The target is the ribosome assembly RNA-binding protein YhbY from Calditrichota: MLSGKEKRALRAQGNQLRTEIWVGKEGISEGTLKALENSFNTKELVKIKLQENCPLEKQEVADILCRKTRSELVQILGNTILLYRPLPEEQ

The starting antibody Fv, with heavy (HC) and light (LC) chains each numbered sequentially: VH: QVQLVQSGAEVKKPGASVKVSCKASGYLLVIGYVHWVRQAPGQGLEWMGRINIRDGETKYAPRLQDRVTMTRDTSTSTVYMELSSLRSEDTAVYYCARDDRALGVRKAYWGQGTTVTVSS VL: DVVMTQSPLSLPVTLGQPASISCKSSQSLVNSNGHTFLNWFQQRPGQSPRRLIYEASNRDSGVPDRFSGSGSGTDFTLKISRVEAEDVGVYYCMQHFQSPRTFGQGTRLEIK

Modelled complex:
Amino acid sequence: MLSGKEKRALRAQGNQLRTEIWVGKEGISEGTLKALENSFNTKELVKIKLQENCPLEKQEVADILCRKTRSELVQILGNTILLYRPLPEEQ
Amino acid sequence: QVQLVQSGAEVKKPGASVKVSCKASGYLLVIGYVHWVRQAPGQGLEWMGRINIRDGETKYAPRLQDRVTMTRDTSTSTVYMELSSLRSEDTAVYYCARDDRALGVRKAYWGQGTTVTVSS
Amino acid sequence: DVVMTQSPLSLPVTLGQPASISCKSSQSLVNSNGHTFLNWFQQRPGQSPRRLIYEASNRDSGVPDRFSGSGSGTDFTLKISRVEAEDVGVYYCMQHFQSPRTFGQGTRLEIK
Repeated sequence: MLSGKEKRALRAQGNQLRTEIWVGKEGISEGTLKALENSFNTKELVKIKLQENCPLEKQEVADILCRKTRSELVQILGNTILLYRPLPEEQ
Repeated sequence: QVQLVQSGAEVKKPGASVKVSCKASGYLLVIGYVHWVRQAPGQGLEWMGRINIRDGETKYAPRLQDRVTMTRDTSTSTVYMELSSLRSEDTAVYYCARDDRALGVRKAYWGQGTTVTVSS
Repeated sequence: DVVMTQSPLSLPVTLGQPASISCKSSQSLVNSNGHTFLNWFQQRPGQSPRRLIYEASNRDSGVPDRFSGSGSGTDFTLKISRVEAEDVGVYYCMQHFQSPRTFGQGTRLEIK
């Protein structure tokens, strides 16, 4: 579980990140999950944006993505969600 | 801008200990790992161990585990490596290094190196 | 320990020509999830090492695209498509599949 101090540090880093994943009118699809998983294969911090036509609420999207990818929520800011998942240091 | 700045060169007698510091400037994360790698004159790279910044958990190379101790002080954004019972073969440049995967960038940071000379 | 073997150990190259460095591990570096625990580093004369490639084939930020990594399992290659003067230095592969992390012996690249 990320502490408040850890979340603050990760939010500061996240401010320089570009959005990699968009969630629109189809909500969270299998393609969405594959794209997010592929991003997490090379990155520990990923920024997702909800488009205006997304039928899901921000917290709902965050909860589903965290559960499905075993990631942790860092921040919800506006329509942007910042997620964290550490890469393995070894086998 | 993240940098790792190491303490200055050291000259030691056999049997002594050395403690090298590695301070992050800019944003030092409270998570991630700092690794220590050394390089004897004219030789390749040898991994010594690493410390988990979050909880202080350490993992050491088996050849050094009886003599090396790594610690961190998150309040000063500094990690330390201490090597005891020094021998002439411990003469090397000692580097700290950090994988910066938590920034969503594909970059690693290395300190400038600390020369430790062990001579009688 | 996983043994990392590089070849050649000395690599004189004509400026503007390609270079290729081989790295072989004593066991597979790929886990069941498809992660490859192989990195490449460059050390220019008088400088600290710099990571070039992670997970066998991914360039770090700021690394020129003339550098490429390839390979799988136990056999890995670093290629420089056109060697420039700034590429002089020693190149190391490193595995982090299991502890301790281990490096190859290094390949010294020089301009002839």

All structures and binding outcomes here are predicted by computation, not measured in a laboratory.

Problem: HC Leu29, in CDR-H1, has no stable contact with the target. What does the mutation HC Leu29 to Ile do?

Solution: The mutant is predicted to bind more weakly, so the starting design remains the current lead. It cannot be placed reliably on the target, and contacts do not explain the loss.

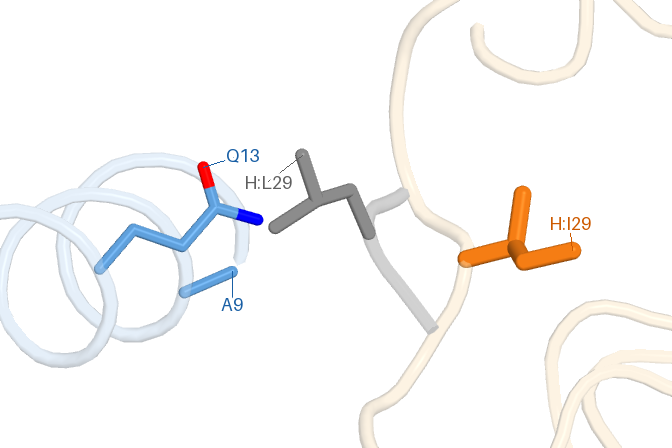
HC Leu29 to Ile near target Ala9 and Gln13, with the old side chain gray, the new one orange and target residues blue. Each close-up shows one of several predicted models, with close polar atoms joined by dashes; the description keeps to bonds found in a majority of the models.

Problem: LC Phe37, in CDR-L1, rests against target Pro88 and Glu90. How does LC Phe37 to Gln fare?

Solution: Predicted binding is about the same, and Phe stays. Gln makes no lasting contact, LC Asn31 loses target Gln91, and HC Ile31 loses target Glu6. Why these losses cost so little is unclear.

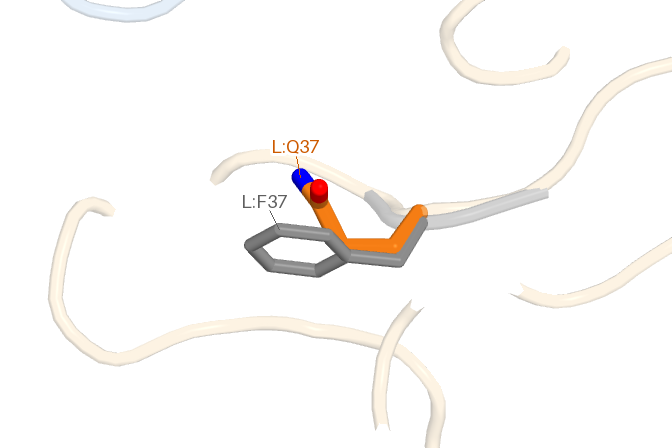
LC Phe37 to Gln, with the old binder overlaid on the new pose and no target residue close enough to draw.

Problem: LC Arg101, in CDR-L3, only grazes target Glu89. What follows from LC Arg101 to Tyr?

Solution: This mutant is predicted to bind much more tightly and becomes the current lead. Tyr lies against target Glu90 and hydrogen-bonds to it. HC Arg50 moves its salt bridge from target Glu89 to Glu90, and HC His35 gains packing and a hydrogen bond with Glu89, although LC Ser99 loses its backbone bond to Glu90. The gain may reflect a better arrangement around both glutamates.

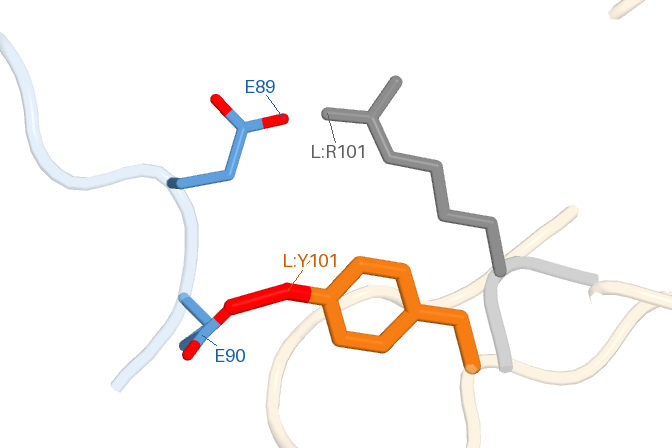
LC Arg101 to Tyr beside target Glu89 and Glu90.

Problem: HC Arg101, in CDR-H3, forms salt bridges with target Glu44 and Glu89, packs against Glu44 and Leu87, and hydrogen-bonds to the Leu87 backbone. What happens with HC Arg101 to Leu?

Solution: The Leu mutant is predicted to bind more weakly and is set aside. Of those contacts, only packing against Glu44 survives. HC Arg50 switches back to target Glu89, which HC His35 releases. Losing a positive charge between two acidic residues probably accounts for the drop.

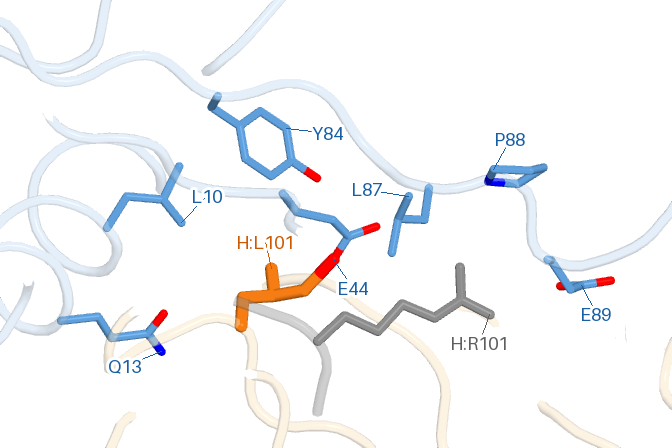
HC Arg101 to Leu among target residues including Glu44, Leu87 and Glu89.

Problem: In the current lead, LC Phe37 lies along target Pro88, Glu89, Glu90 and Gln91. What is the effect of LC Phe37 to Val?

Solution: With Val, the antibody is predicted to bind much more weakly, so Phe is kept. No reliable pose emerges, but a short, branched side chain plausibly cannot cover this stretch of the target's tail.

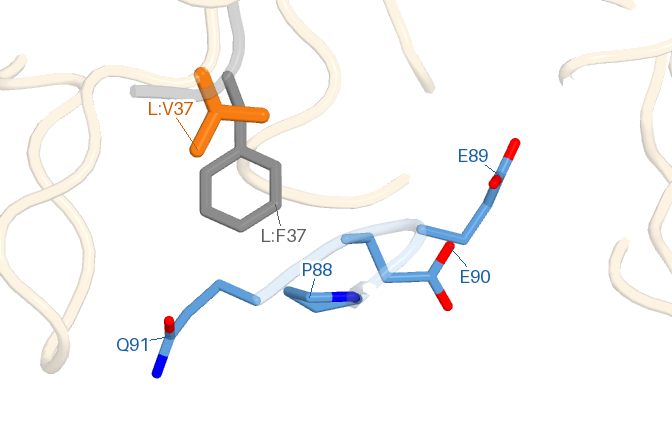
LC Phe37 to Val, overlaid on the earlier design's pose, with target Pro88 through Gln91.

Problem: At the same site, against target Pro88 through Gln91, how does LC Phe37 to His compare with the current lead?

Solution: It too is predicted to bind much more weakly and is dropped. Its pose is uncertain, though the smaller, more polar ring may pack poorly. Gln was tolerated before LC Tyr101 arrived, when Phe touched less of the tail, so the need for Phe may depend on its surroundings.

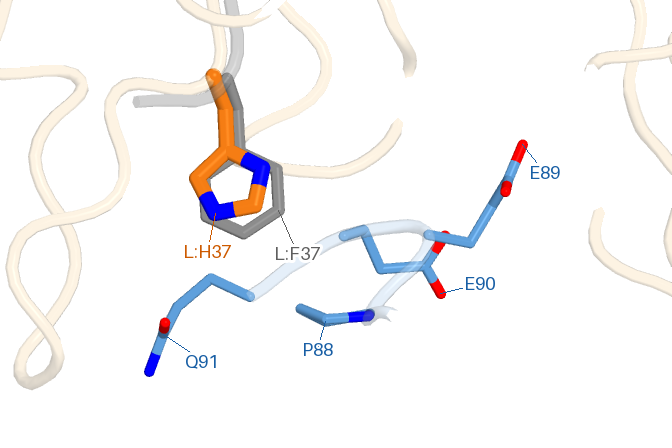
LC Phe37 to His, overlaid on the earlier design's pose, with target Pro88 through Gln91.

Problem: HC Arg54, in CDR-H2, hydrogen-bonds to the target's Met1 backbone, rests on Glu6, and forms salt bridges with Glu6 and Glu72. What does HC Arg54 to Tyr do?

Solution: The mutant is predicted to bind more weakly, and Arg stays. Tyr preserves the hydrogen bond and packing but cannot form the salt bridges, which likely explains the loss. Elsewhere, HC Tyr27 gains contact with target Gln13, while HC Ala102 loses its backbone bond to target Leu45.

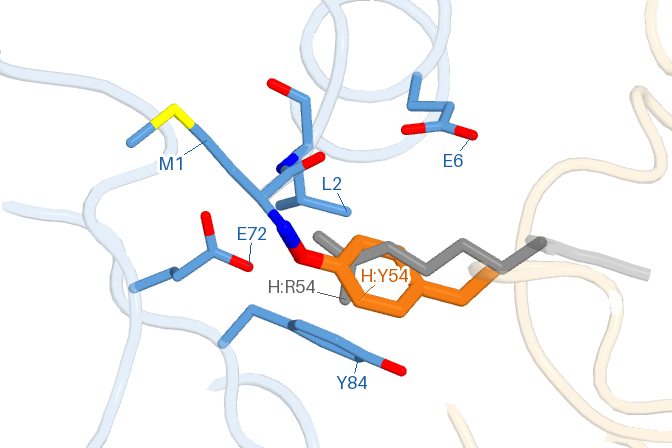
HC Arg54 to Tyr near target residues including Met1, Glu6 and Glu72.

Problem: HC Arg101 pairs with target Glu44 and Glu89 and also contacts Leu87. How does HC Arg101 to Lys fare?

Solution: Predicted to bind much more tightly, this mutant becomes the current lead. Lys keeps the Glu89 salt bridge and the packing against Glu44 and Leu87. It gives up the Glu44 salt bridge and Leu87 hydrogen bond, but its backbone now bonds to that of Glu44. HC Val30 also gains contact with target Ala9. The slimmer cation may let the loop settle while preserving the charge that Leu lacked.

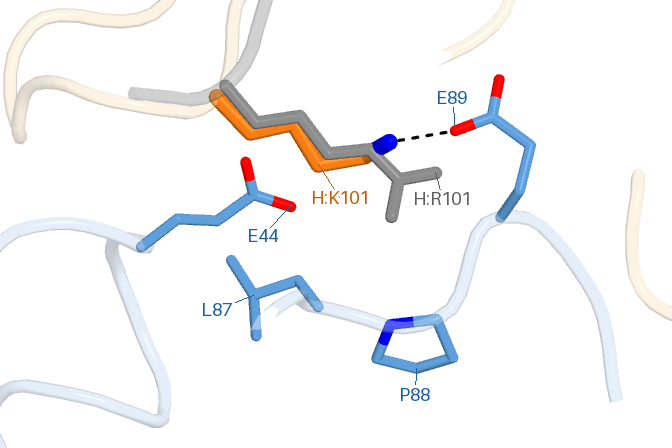
HC Arg101 to Lys with target Glu44, Leu87, Pro88 and Glu89.

Problem: HC Lys101 now touches target Glu44, Leu87 and Glu89. What follows from HC Lys101 to Asn?

Solution: The Asn mutant is predicted to bind much more weakly, so Lys remains. Asn retains only packing against Glu44, and HC Leu28 and Val30 lose target Ala9. As with Leu, a shorter, neutral side chain seems unable to reach and pair with Glu89.

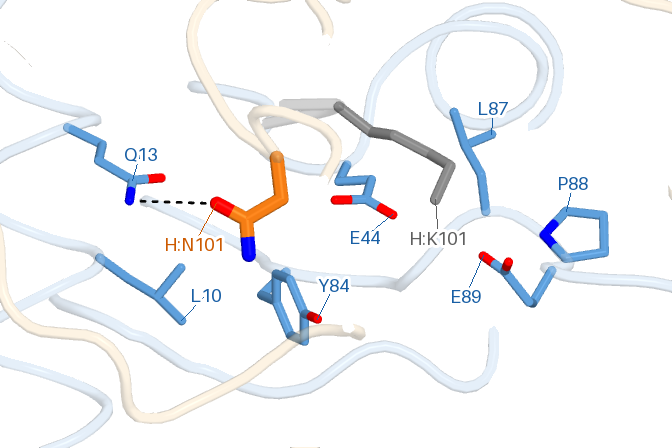
HC Lys101 to Asn among target residues including Glu44, Leu87 and Glu89.

Problem: LC His35, in CDR-L1, sits against target Asn41 and Pro88. What happens with LC His35 to Lys?

Solution: Predicted binding hardly changes, and the current lead stands. Lys only brushes target Leu87 and Pro88, and LC Phe37 loses contact with Pro88. The His contacts appear to contribute little.

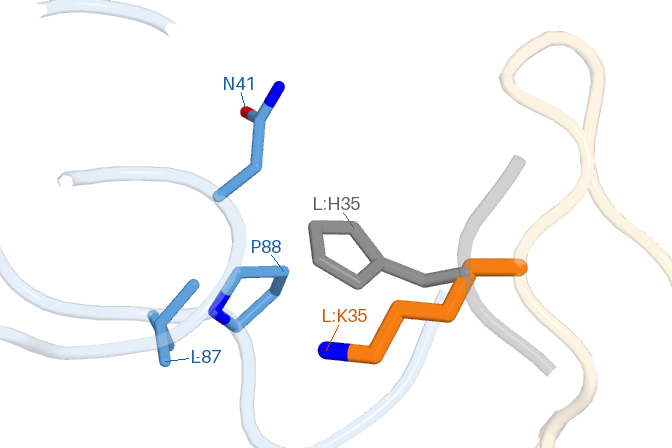
LC His35 to Lys near target Asn41, Leu87 and Pro88.

Problem: HC Tyr33, in CDR-H1, lies against target Glu89. What is the effect of HC Tyr33 to Arg?

Solution: This mutant is predicted to bind much more weakly and is not kept. Arg maintains the packing and adds a salt bridge to Glu89, but HC Arg50 loses its bridge to target Glu90, and HC Leu28 and Val30 lose target Ala9. Another cation may disturb a network in which Glu89 already has a charged partner.

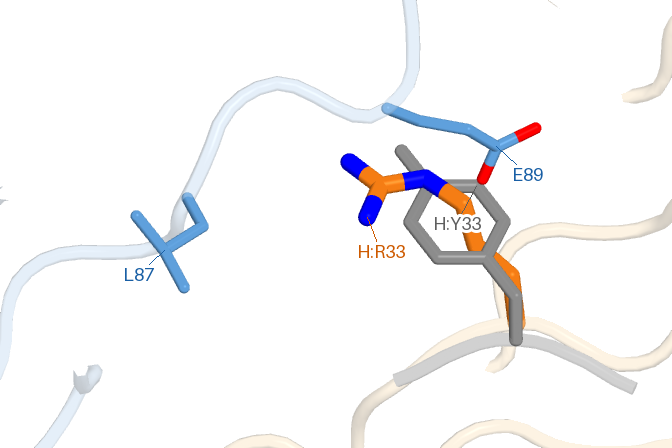
HC Tyr33 to Arg beside target Leu87 and Glu89.

Problem: HC Ile31, in CDR-H1, contacts target Glu6 and Leu10 in a helix and Tyr84 in a strand. What does HC Ile31 to Val do?

Solution: The Val mutant is predicted to bind more tightly and becomes the current lead. It touches only Tyr84. A smaller side chain might ease crowding near the helix, but the contacts alone do not explain the gain.

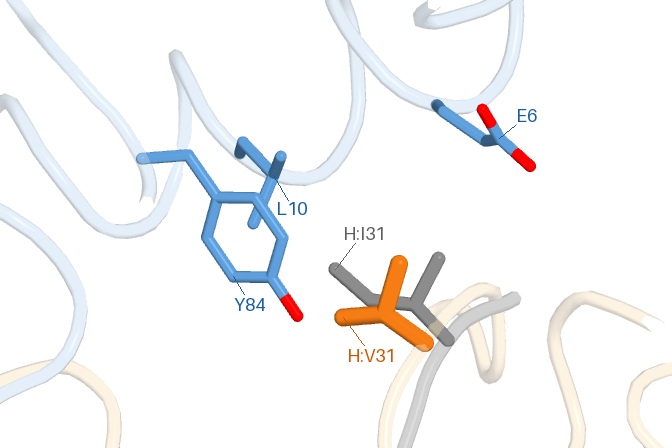
HC Ile31 to Val with target Glu6, Leu10 and Tyr84.

Problem: LC Tyr101 packs against target Glu90 and hydrogen-bonds to it. How does LC Tyr101 to Asn fare?

Solution: The mutant is predicted to bind about as tightly, and Tyr is retained. Asn has no persistent target contact, and HC Lys59 stops packing against Glu90. This suggests that the earlier gain here owed more to removing Arg than to Tyr's own contacts.

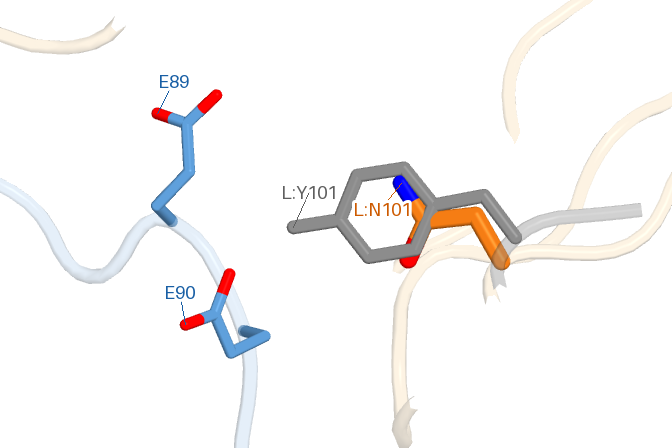
LC Tyr101 to Asn near target Glu89 and Glu90.

Problem: HC Ala102, in CDR-H3, touches target Leu45, and their backbones share a hydrogen bond. What follows from HC Ala102 to Val?

Solution: Predicted affinity is essentially unchanged, so Ala stays. Val keeps both interactions, reaches target Gln13 and adds a backbone bond with Glu44, while HC Lys59 loses packing against target Glu90. The backbone pairing, which either residue supplies, may be what matters here.

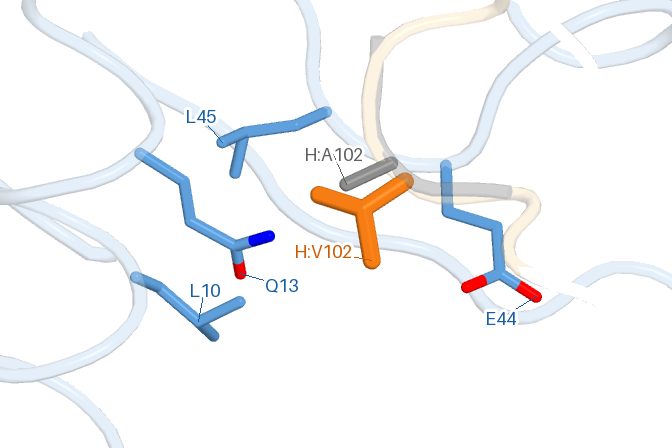
HC Ala102 to Val with target Leu10, Gln13, Glu44 and Leu45.

Problem: HC Leu103, in CDR-H3, rests on target Gln13, Gln16 and Leu17. What happens with HC Leu103 to Gln?

Solution: The two designs are predicted to bind about equally, and Leu is kept. Gln only skims Gln13, and HC Lys101 and Ala102 lose their backbone bonds to target Glu44 and Leu45. The contacts do not explain this tolerance, which cautions against treating those bonds as essential.

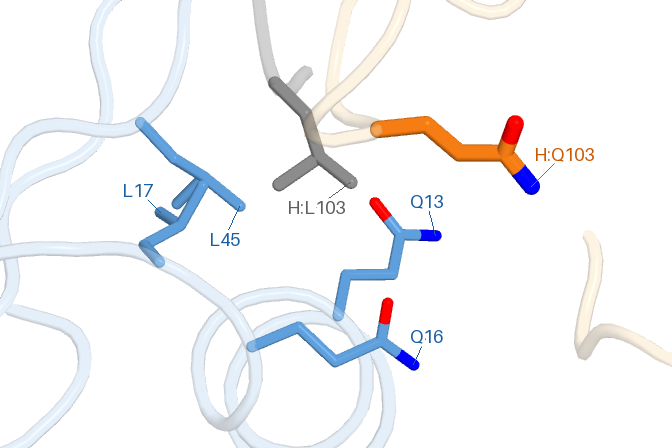
HC Leu103 to Gln with target Gln13, Gln16, Leu17 and Leu45.

The best design overall carries LC Arg101 to Tyr, HC Arg101 to Lys and HC Ile31 to Val. Its interface is modelled with confidence, and it is predicted to bind much more tightly than the starting design.

Its sequence is: VH: QVQLVQSGAEVKKPGASVKVSCKASGYLLVVGYVHWVRQAPGQGLEWMGRINIRDGETKYAPRLQDRVTMTRDTSTSTVYMELSSLRSEDTAVYYCARDDKALGVRKAYWGQGTTVTVSS VL: DVVMTQSPLSLPVTLGQPASISCKSSQSLVNSNGHTFLNWFQQRPGQSPRRLIYEASNRDSGVPDRFSGSGSGTDFTLKISRVEAEDVGVYYCMQHFQSPYTFGQGTRLEIK

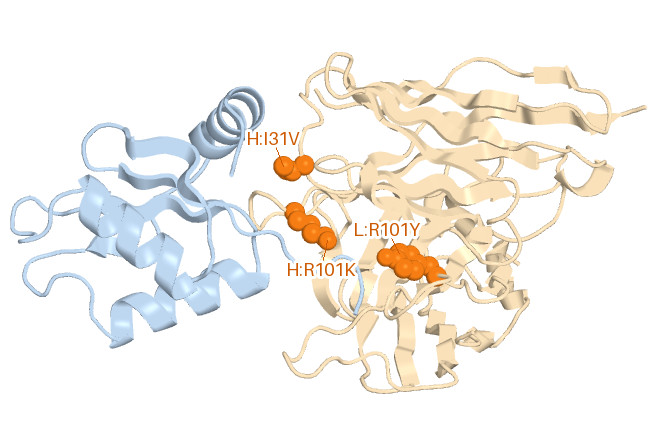
The final complex, with the target pale blue, the binder pale orange and side chains that differ from the start as orange spheres.

The predictions favor a binder that meets this target's glutamates with well-placed positive charges. Lys at HC 101 pairs with target Glu89, HC Arg50 and Lys59 with Glu90, and HC Arg54 with Glu6 and Glu72. Around the target's acidic tail, they favor the aromatic HC Tyr33 and LC Phe37, along with a neutral residue, Tyr or Asn, at LC 101. Against target Tyr84, Val is preferred to Ile at HC 31. LC 35, HC 102 and HC 103 each tolerate the one alternative tried.

The predictions argue against neutral replacements at HC 54 or HC 101, Val or His at LC 37, and Ile at HC 29. They also disfavor Arg at HC 33 or LC 101: even beside an acidic tail, the value of a positive charge depends on where it sits.